An antibody Fv against a Mut7-C RNAse domain-containing protein

The starting design is an antibody Fv that sits on the C-terminal helix of its target, a Mut7-C RNAse domain-containing protein from Roseivirga. All structures here are computer models, and the effects on binding are predicted from them, not measured.

Target sequence: MRCSSGKIQYDSQQLAEDALIDQHIYKGFAEHQGPQNVYECRDCGYWHMTSKNAERLPRLQEMIDSGEMRKKQQASQWERRF

Starting design: VH: EVQLQQSGAELVRPGALVKLSCKASGFPIAEYDAHWVKQRPEQGLEWIGWIDPDTGSTIYDPRFRGKASITADTSSNTAYLQLSSLTSEDAAVYYCATRVYKNGISRLYWGQGTTLTVSA VL: DIQMTQSPSSLFASLGGKVTITCKASQDIDKYVAWFQHKPGKGPRLLIHYLSTLAPGIPSRFSGSGSGRDYSFSISNLEPEDIATYYCLQLFTAPTFGGGTKLEIK

Binder residues carry the prefix H: for the heavy chain or L: for the light chain, and residues without a prefix belong to the target. Numbering runs sequentially along each chain and follows no antibody scheme.

The target's last residue, Phe82, lies between the two variable domains, surrounded by H:His35, H:Trp47, H:Arg99, H:Leu108, H:Trp110, L:Phe36, L:Leu89, L:Leu91 and L:Pro95. One helical turn earlier, Trp78 rests against H:Trp47, H:Trp50, H:Ile59 and the light chain's CDR-L3. Among the charged residues, Arg81 pairs with H:Asp33, Lys72 pairs with L:Asp30, and Glu79 forms a hydrogen bond with L:His49. Each mutant is made from the working design, the best so far, and compared with it.

1. Computed against the starting design, H:H35F with L:Y32T is negative for binding. In CDR-H1, H:His35 hydrogen-bonds to the backbone of Arg81 and touches Phe82, while L:Tyr32 in CDR-L1 lies along Ala75, Ser76 and Glu79. Phenylalanine cannot make that hydrogen bond, and threonine offers much less surface than tyrosine. Either could contribute, but the mutant has no reliable pose from which to read new contacts. The starting design stays.

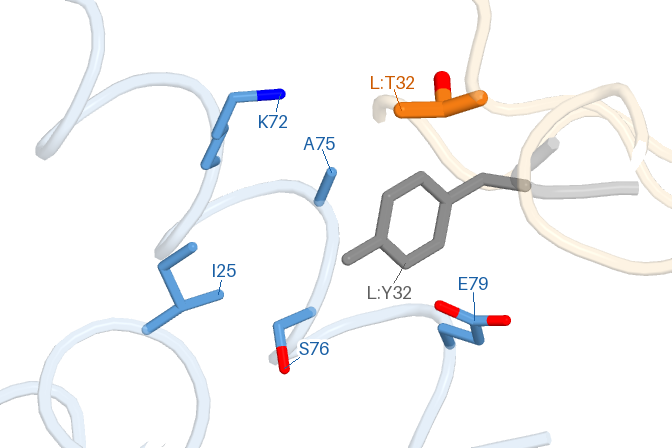
L:Y32T beside target Ile25, Lys72, Ala75, Ser76 and Glu79, with the old side chain gray, the new one orange and target residues blue, as in all close-ups. Each close-up shows one of several predicted models, with close polar atoms joined by dashes; the text follows the consensus of the predictions, so the two can differ.

2. Introduced into the working design, H:R99F with L:Y32I produces a predicted loss in binding. H:Arg99, in CDR-H3, lies against Arg81 and Phe82 and hydrogen-bonds to the Phe82 backbone. Phenylalanine removes its charge and its donor groups, while isoleucine replaces the flat ring of L:Tyr32 with a shorter, branched chain. The model cannot place this mutant with confidence, and the two effects cannot be separated. Neither mutation is kept.

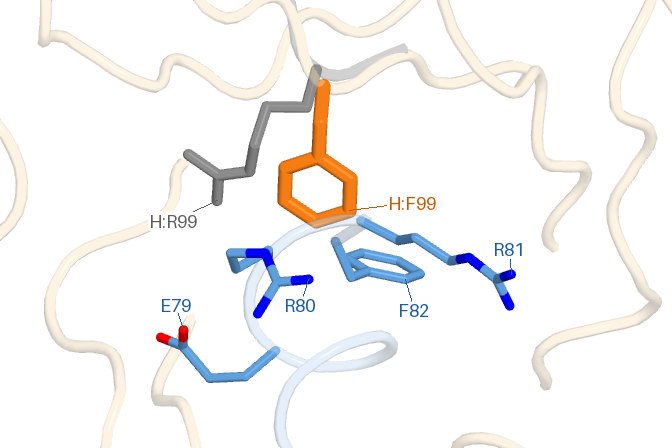
H:R99F, laid onto the earlier design's pose, with target Glu79, Arg80, Arg81 and Phe82.

3. According to the structural model, H:D33P with L:L89K greatly decreases binding. H:Asp33 provides the salt bridge to Arg81, and L:Leu89 of CDR-L3 lines the pocket around Phe82. Proline gives up the acid and constrains the CDR-H1 backbone, and lysine brings a charge into largely nonpolar surroundings. No dependable pose emerges, so both explanations are inferences from the old contacts. The pair is discarded.

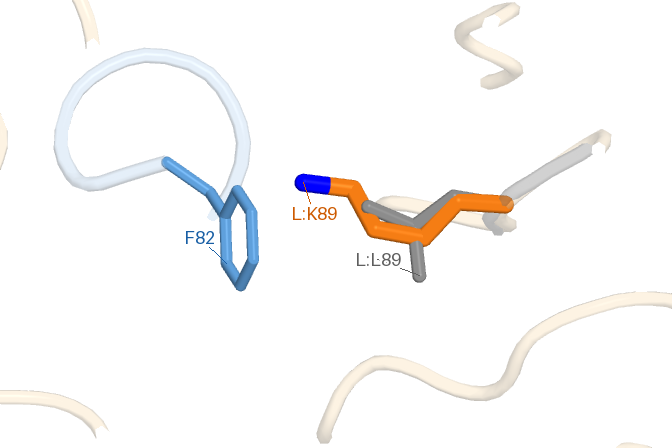
L:L89K, laid onto the earlier design's pose, with target Phe82.

4. If H:R99K is made, the binder is predicted to bind the target better. Lysine keeps the positive charge and the contacts with Arg81 and Phe82, but its hydrogen bond goes to the backbone of Arg80 instead of Phe82. H:Trp110 loses touch with Phe82. The end of a helix presents free carbonyl oxygens that suit a cation, and the slimmer ammonium group may fit among them more easily than the broad guanidinium of arginine. This mutant becomes the working design.

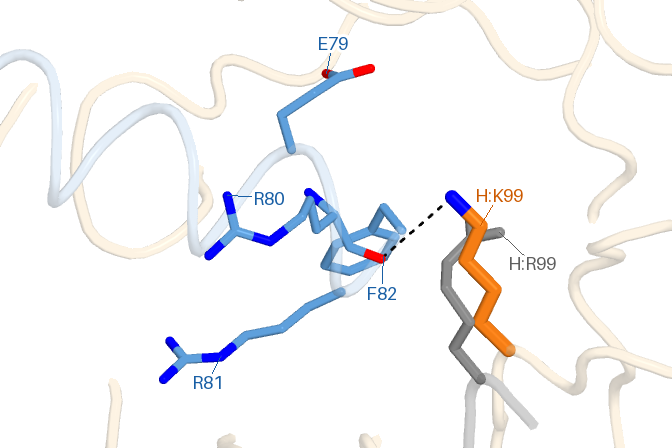
H:R99K with target Glu79, Arg80, Arg81 and Phe82.

5. Computed against the new working design, H:A30I with L:Y50H is about flat for binding. Position H:30, in CDR-H1, has no lasting contact with the target as either residue. In CDR-L2, L:Tyr50 only grazes Glu79, whereas histidine rests against it and makes both side-chain and backbone hydrogen bonds. However, L:His49 loses its own bond to Glu79, and L:Phe92 loses its contact with Lys71. The gains and losses may roughly cancel, and the working design is unchanged.

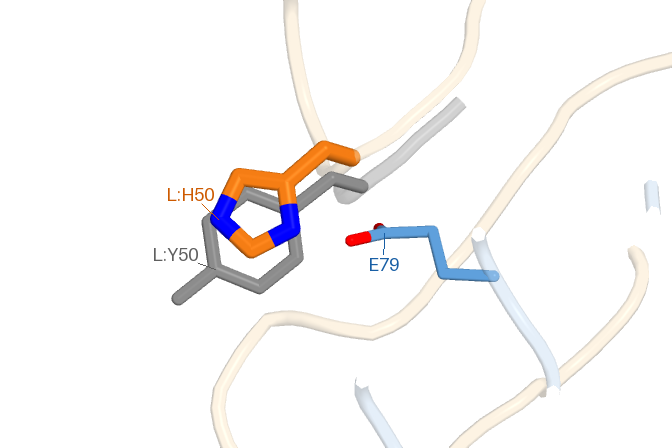
L:Y50H with target Glu79.

6. Introduced into the working design, L:D30N with L:F92Y produces a large predicted loss in binding. Neutral asparagine gives up the salt bridge from L:Asp30 to Lys72 and finds no steady partner. L:Phe92 covers Ile-free surface at Lys71 and Ala75, but tyrosine merely brushes Trp78. The whole pose shifts: H:Pro28 meets Ile8, H:Tyr32 and H:Asp33 meet Tyr26, and H:Lys99 loses its bond to the Arg80 backbone. Chemically modest as they are, the two mutations together appear to loosen the light chain's hold on the helix. Both are dropped.

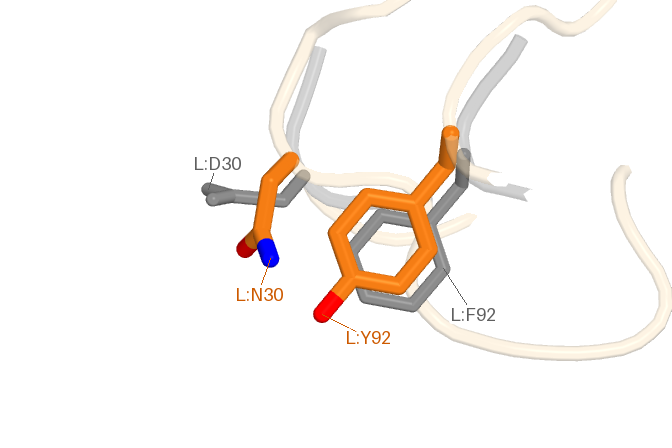
L:F92Y and L:D30N, with the old binder laid onto the new pose and no target residue close enough to be drawn.

7. According to the structural model, L:F92P with L:P95L sharply decreases binding. Both sites are in CDR-L3, where L:Phe92 contacts Lys71 and Ala75, and L:Pro95 contacts Trp78 and Phe82. Adding a proline at one site and removing one at the other could reshape the loop, quite apart from the loss of an aromatic ring. The mutant's placement is too uncertain to test that idea, and it is set aside.

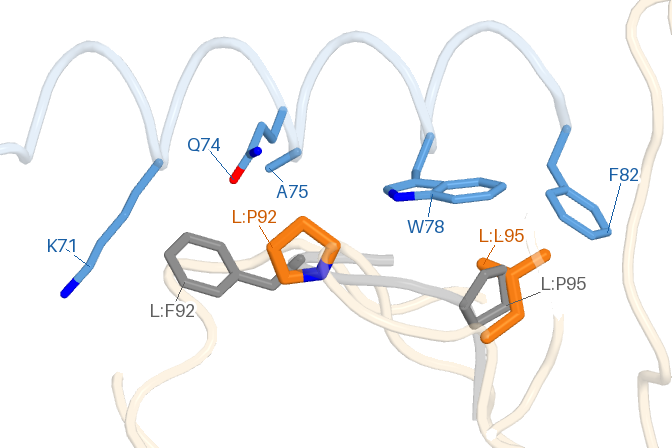
L:F92P and L:P95L, laid onto the earlier design's pose, with target Lys71, Gln74, Ala75, Trp78 and Phe82.

8. If H:L108Y is made, the binder is expected to bind the target far worse. H:Leu108, in CDR-H3, touches Phe82 only lightly in the working design, but a light contact need not mean spare room. The tyrosine mutant has no trustworthy pose. Its larger, rigid ring may crowd the pocket or disturb the junction of the heavy and light domains. Leucine stays.

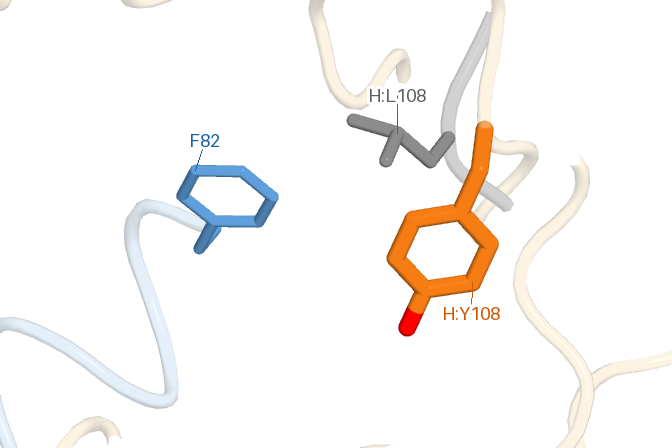
H:L108Y with target Phe82.

9. Computed against the working design, H:D33I with L:P95W is strongly negative for binding. Isoleucine cannot replace the salt bridge from H:Asp33 to Arg81, and tryptophan puts great bulk where the compact L:Pro95 meets Trp78 and Phe82. Lost charge pairing and crowding are both plausible, although the model settles on no convincing arrangement. Neither mutation is carried forward.

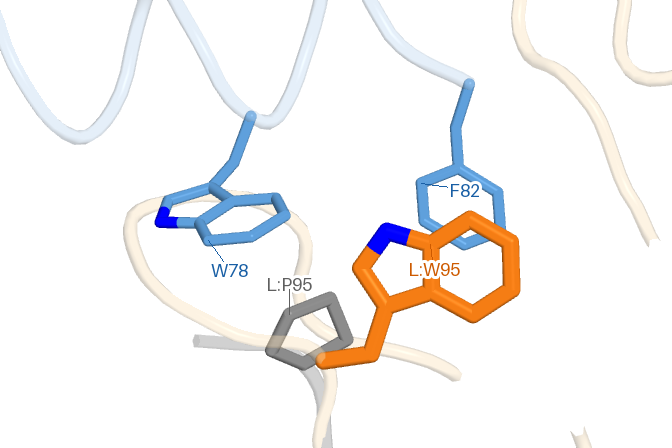
L:P95W, laid onto the earlier design's pose, with target Trp78 and Phe82.

10. Introduced into the working design, L:Y50H with L:A94P produces a predicted gain in binding. As in mutant 5, L:His50 takes over hydrogen bonding to Glu79 from L:His49. L:Pro94 gives up the contact that alanine made with Trp78, but neighbouring L:Thr93 now hydrogen-bonds to that residue. H:His35 also reaches Trp78 and L:Asp30 presses against Lys72, while H:Trp47 loses contact with Phe82. Proline may hold CDR-L3 in a favorable shape. The contrast with mutant 5 hints at this, but neither mutation is tested alone, so the credit belongs to the pair. Both enter the working design.

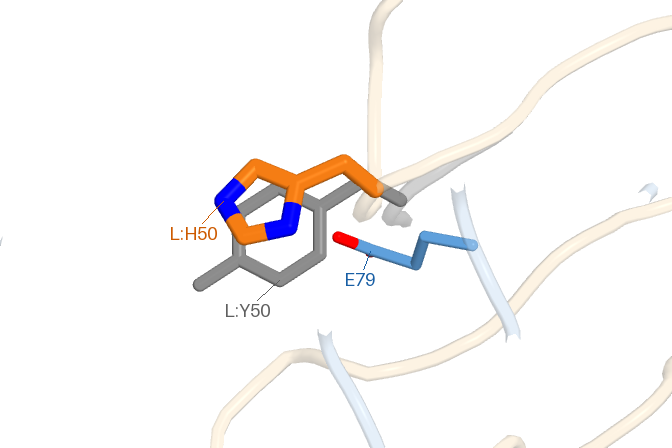
L:Y50H with target Glu79.

11. According to the structural model, H:D33W with H:I59T greatly decreases binding. H:Asp33 makes only slight contact with Arg81 in this working design, and tryptophan spreads across Gln77, Trp78 and Arg81. In CDR-H2, threonine loses the contact that H:Ile59 made with Trp78. H:Trp110 gains contact with Phe82 and L:Leu89 with Trp78, but H:Trp50 parts from Arg81, H:Lys99 from the Arg80 backbone, and L:Tyr32 from Glu79. The new ring's extra surface seems not to make up for these disturbances, and the mutant is rejected.

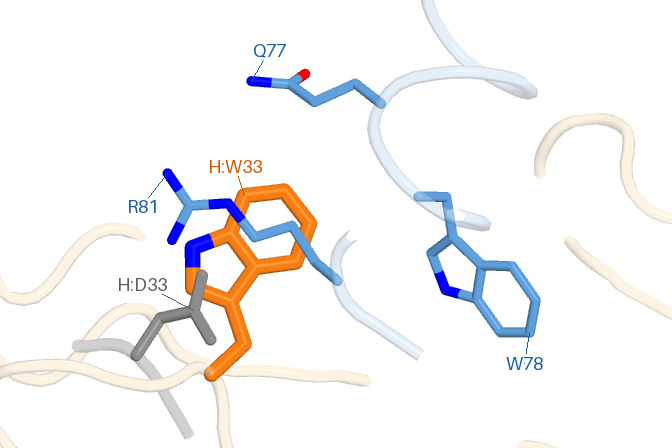
H:D33W with target Gln77, Trp78 and Arg81.

12. If L:L91N is made, the binder is predicted to bind the target much worse. L:Leu91 sits at the center of the site, touching Trp78, Glu79 and Phe82. Asparagine is similar in shape but polar, and its amide would probably be costly to bury beside two aromatic rings. The model finds no secure pose, and leucine is retained.

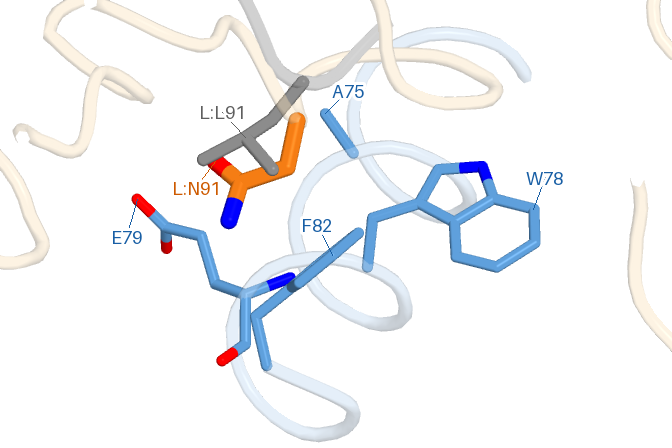
L:L91N, laid onto the earlier design's pose, with target Ala75, Trp78, Glu79 and Phe82.

13. Computed against the working design, H:L108F is strongly negative for binding. H:Leu108 now rests against Phe82, and replacing it again leaves the pose uncertain. Phenylalanine lacks the hydroxyl of the tyrosine in mutant 8 yet also fares badly, which suggests that the size or shape of the ring is the difficulty. The working design stands.

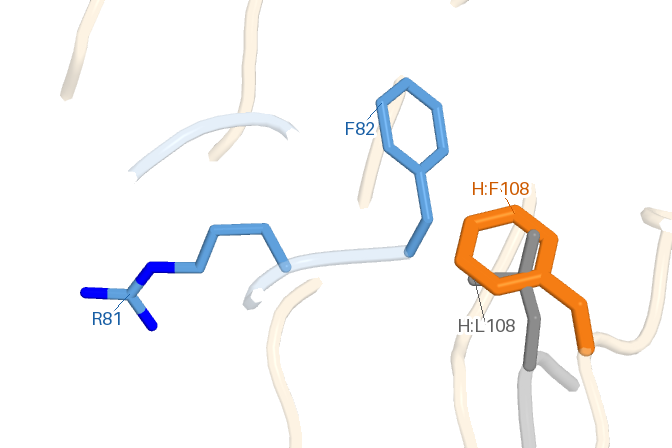
H:L108F with target Arg81 and Phe82.

14. Introduced into the working design, L:L91I with L:F92L produces a large predicted loss in binding. L:Leu91 contacts Trp78, Glu79 and Phe82, and L:Phe92 covers Lys71, Lys72 and Ala75. Both replacements remain nonpolar, but isoleucine branches closer to the backbone and leucine lacks a flat aromatic face. With no reliable pose and no separate tests, the result suggests only that this stretch needs the right shape as well as hydrophobicity. Neither is kept.

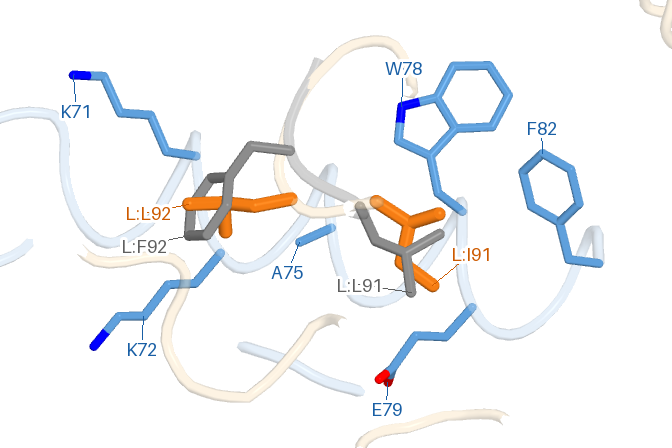
L:L91I and L:F92L, laid onto the earlier design's pose, with target Lys71, Lys72, Ala75, Trp78, Glu79 and Phe82.

15. According to the structural model, H:K99N severely decreases binding. In the working design, H:Lys99 hydrogen-bonds to the backbones of Arg80 and Phe82 and lies against Arg81 and Phe82. Asparagine can donate hydrogen bonds, but it is short and neutral, and the mutant cannot be placed with confidence. Together with the earlier mutations here, this points to a need for reach and positive charge. Lysine remains.

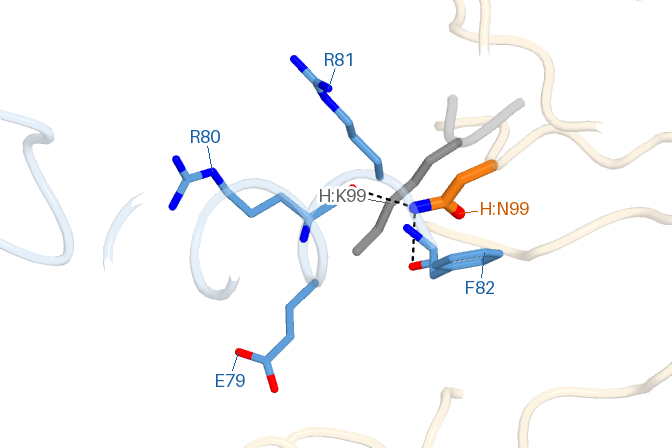
H:K99N with target Glu79, Arg80, Arg81 and Phe82.

16. If H:P28I and L:L51A are made, the binder is expected to bind the target better. Neither position, in CDR-H1 and CDR-L2 respectively, has a steady contact with the target before or after mutation. Elsewhere, H:Asp33 closes on Arg81 and H:Lys99 loses its bond to the Arg80 backbone. These contacts do not clearly explain the gain, which may come indirectly from loop shape. Both mutations are kept.

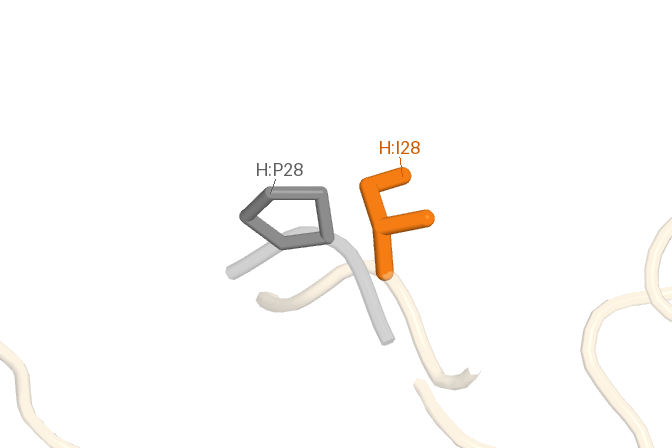
H:P28I, with no target residue close enough to be drawn.

Mutant 16 is the best design overall, carrying H:P28I, H:R99K, L:Y50H, L:L51A and L:A94P. It is predicted to bind far better than the starting design, although confidence in its modelled interface is only moderate.

Final design: VH: EVQLQQSGAELVRPGALVKLSCKASGFIIAEYDAHWVKQRPEQGLEWIGWIDPDTGSTIYDPRFRGKASITADTSSNTAYLQLSSLTSEDAAVYYCATKVYKNGISRLYWGQGTTLTVSA VL: DIQMTQSPSSLFASLGGKVTITCKASQDIDKYVAWFQHKPGKGPRLLIHHASTLAPGIPSRFSGSGSGRDYSFSISNLEPEDIATYYCLQLFTPPTFGGGTKLEIK

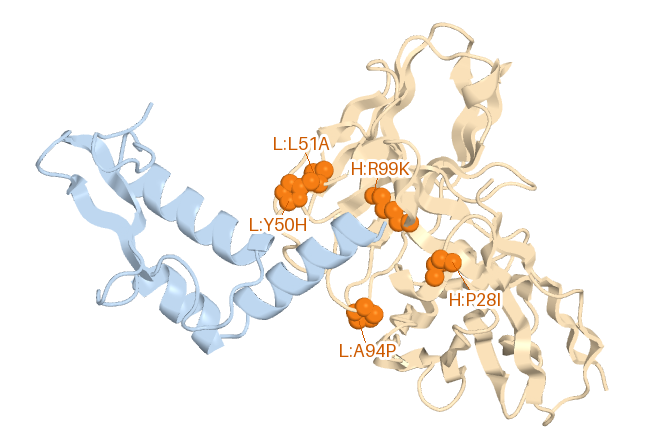
The whole final complex, with the target pale blue, the binder pale orange and the side chains that differ from the start as orange spheres.

The predictions favor a binder that closely encloses the target's Trp78 and Phe82 in a largely nonpolar pocket. H:His35, H:Trp47, L:Leu91 and L:Pro95 touch both rings, with H:Trp50 and H:Ile59 against Trp78, and H:Leu108, L:Phe36 and L:Leu89 against Phe82. Single mutations support keeping leucine at H:108 and L:91, and placing a long cation, preferably lysine, at H:99 beside the target's terminal backbone.

Around this core, the favored design has acids at H:33 and L:30 for Arg81 and Lys72, and aromatic rings at L:32 and L:92 along the helix. It pairs histidine at L:50, facing Glu79, with proline at L:94, next to the L:Thr93 hydrogen bond to Trp78. These preferences are less certain because they come from combined mutations. The predictions argue against aromatic bulk at H:108, a polar side chain at L:91 and a short neutral one at H:99, and more tentatively against removing the flanking acids, burying a charge at L:89 or replacing L:Pro95.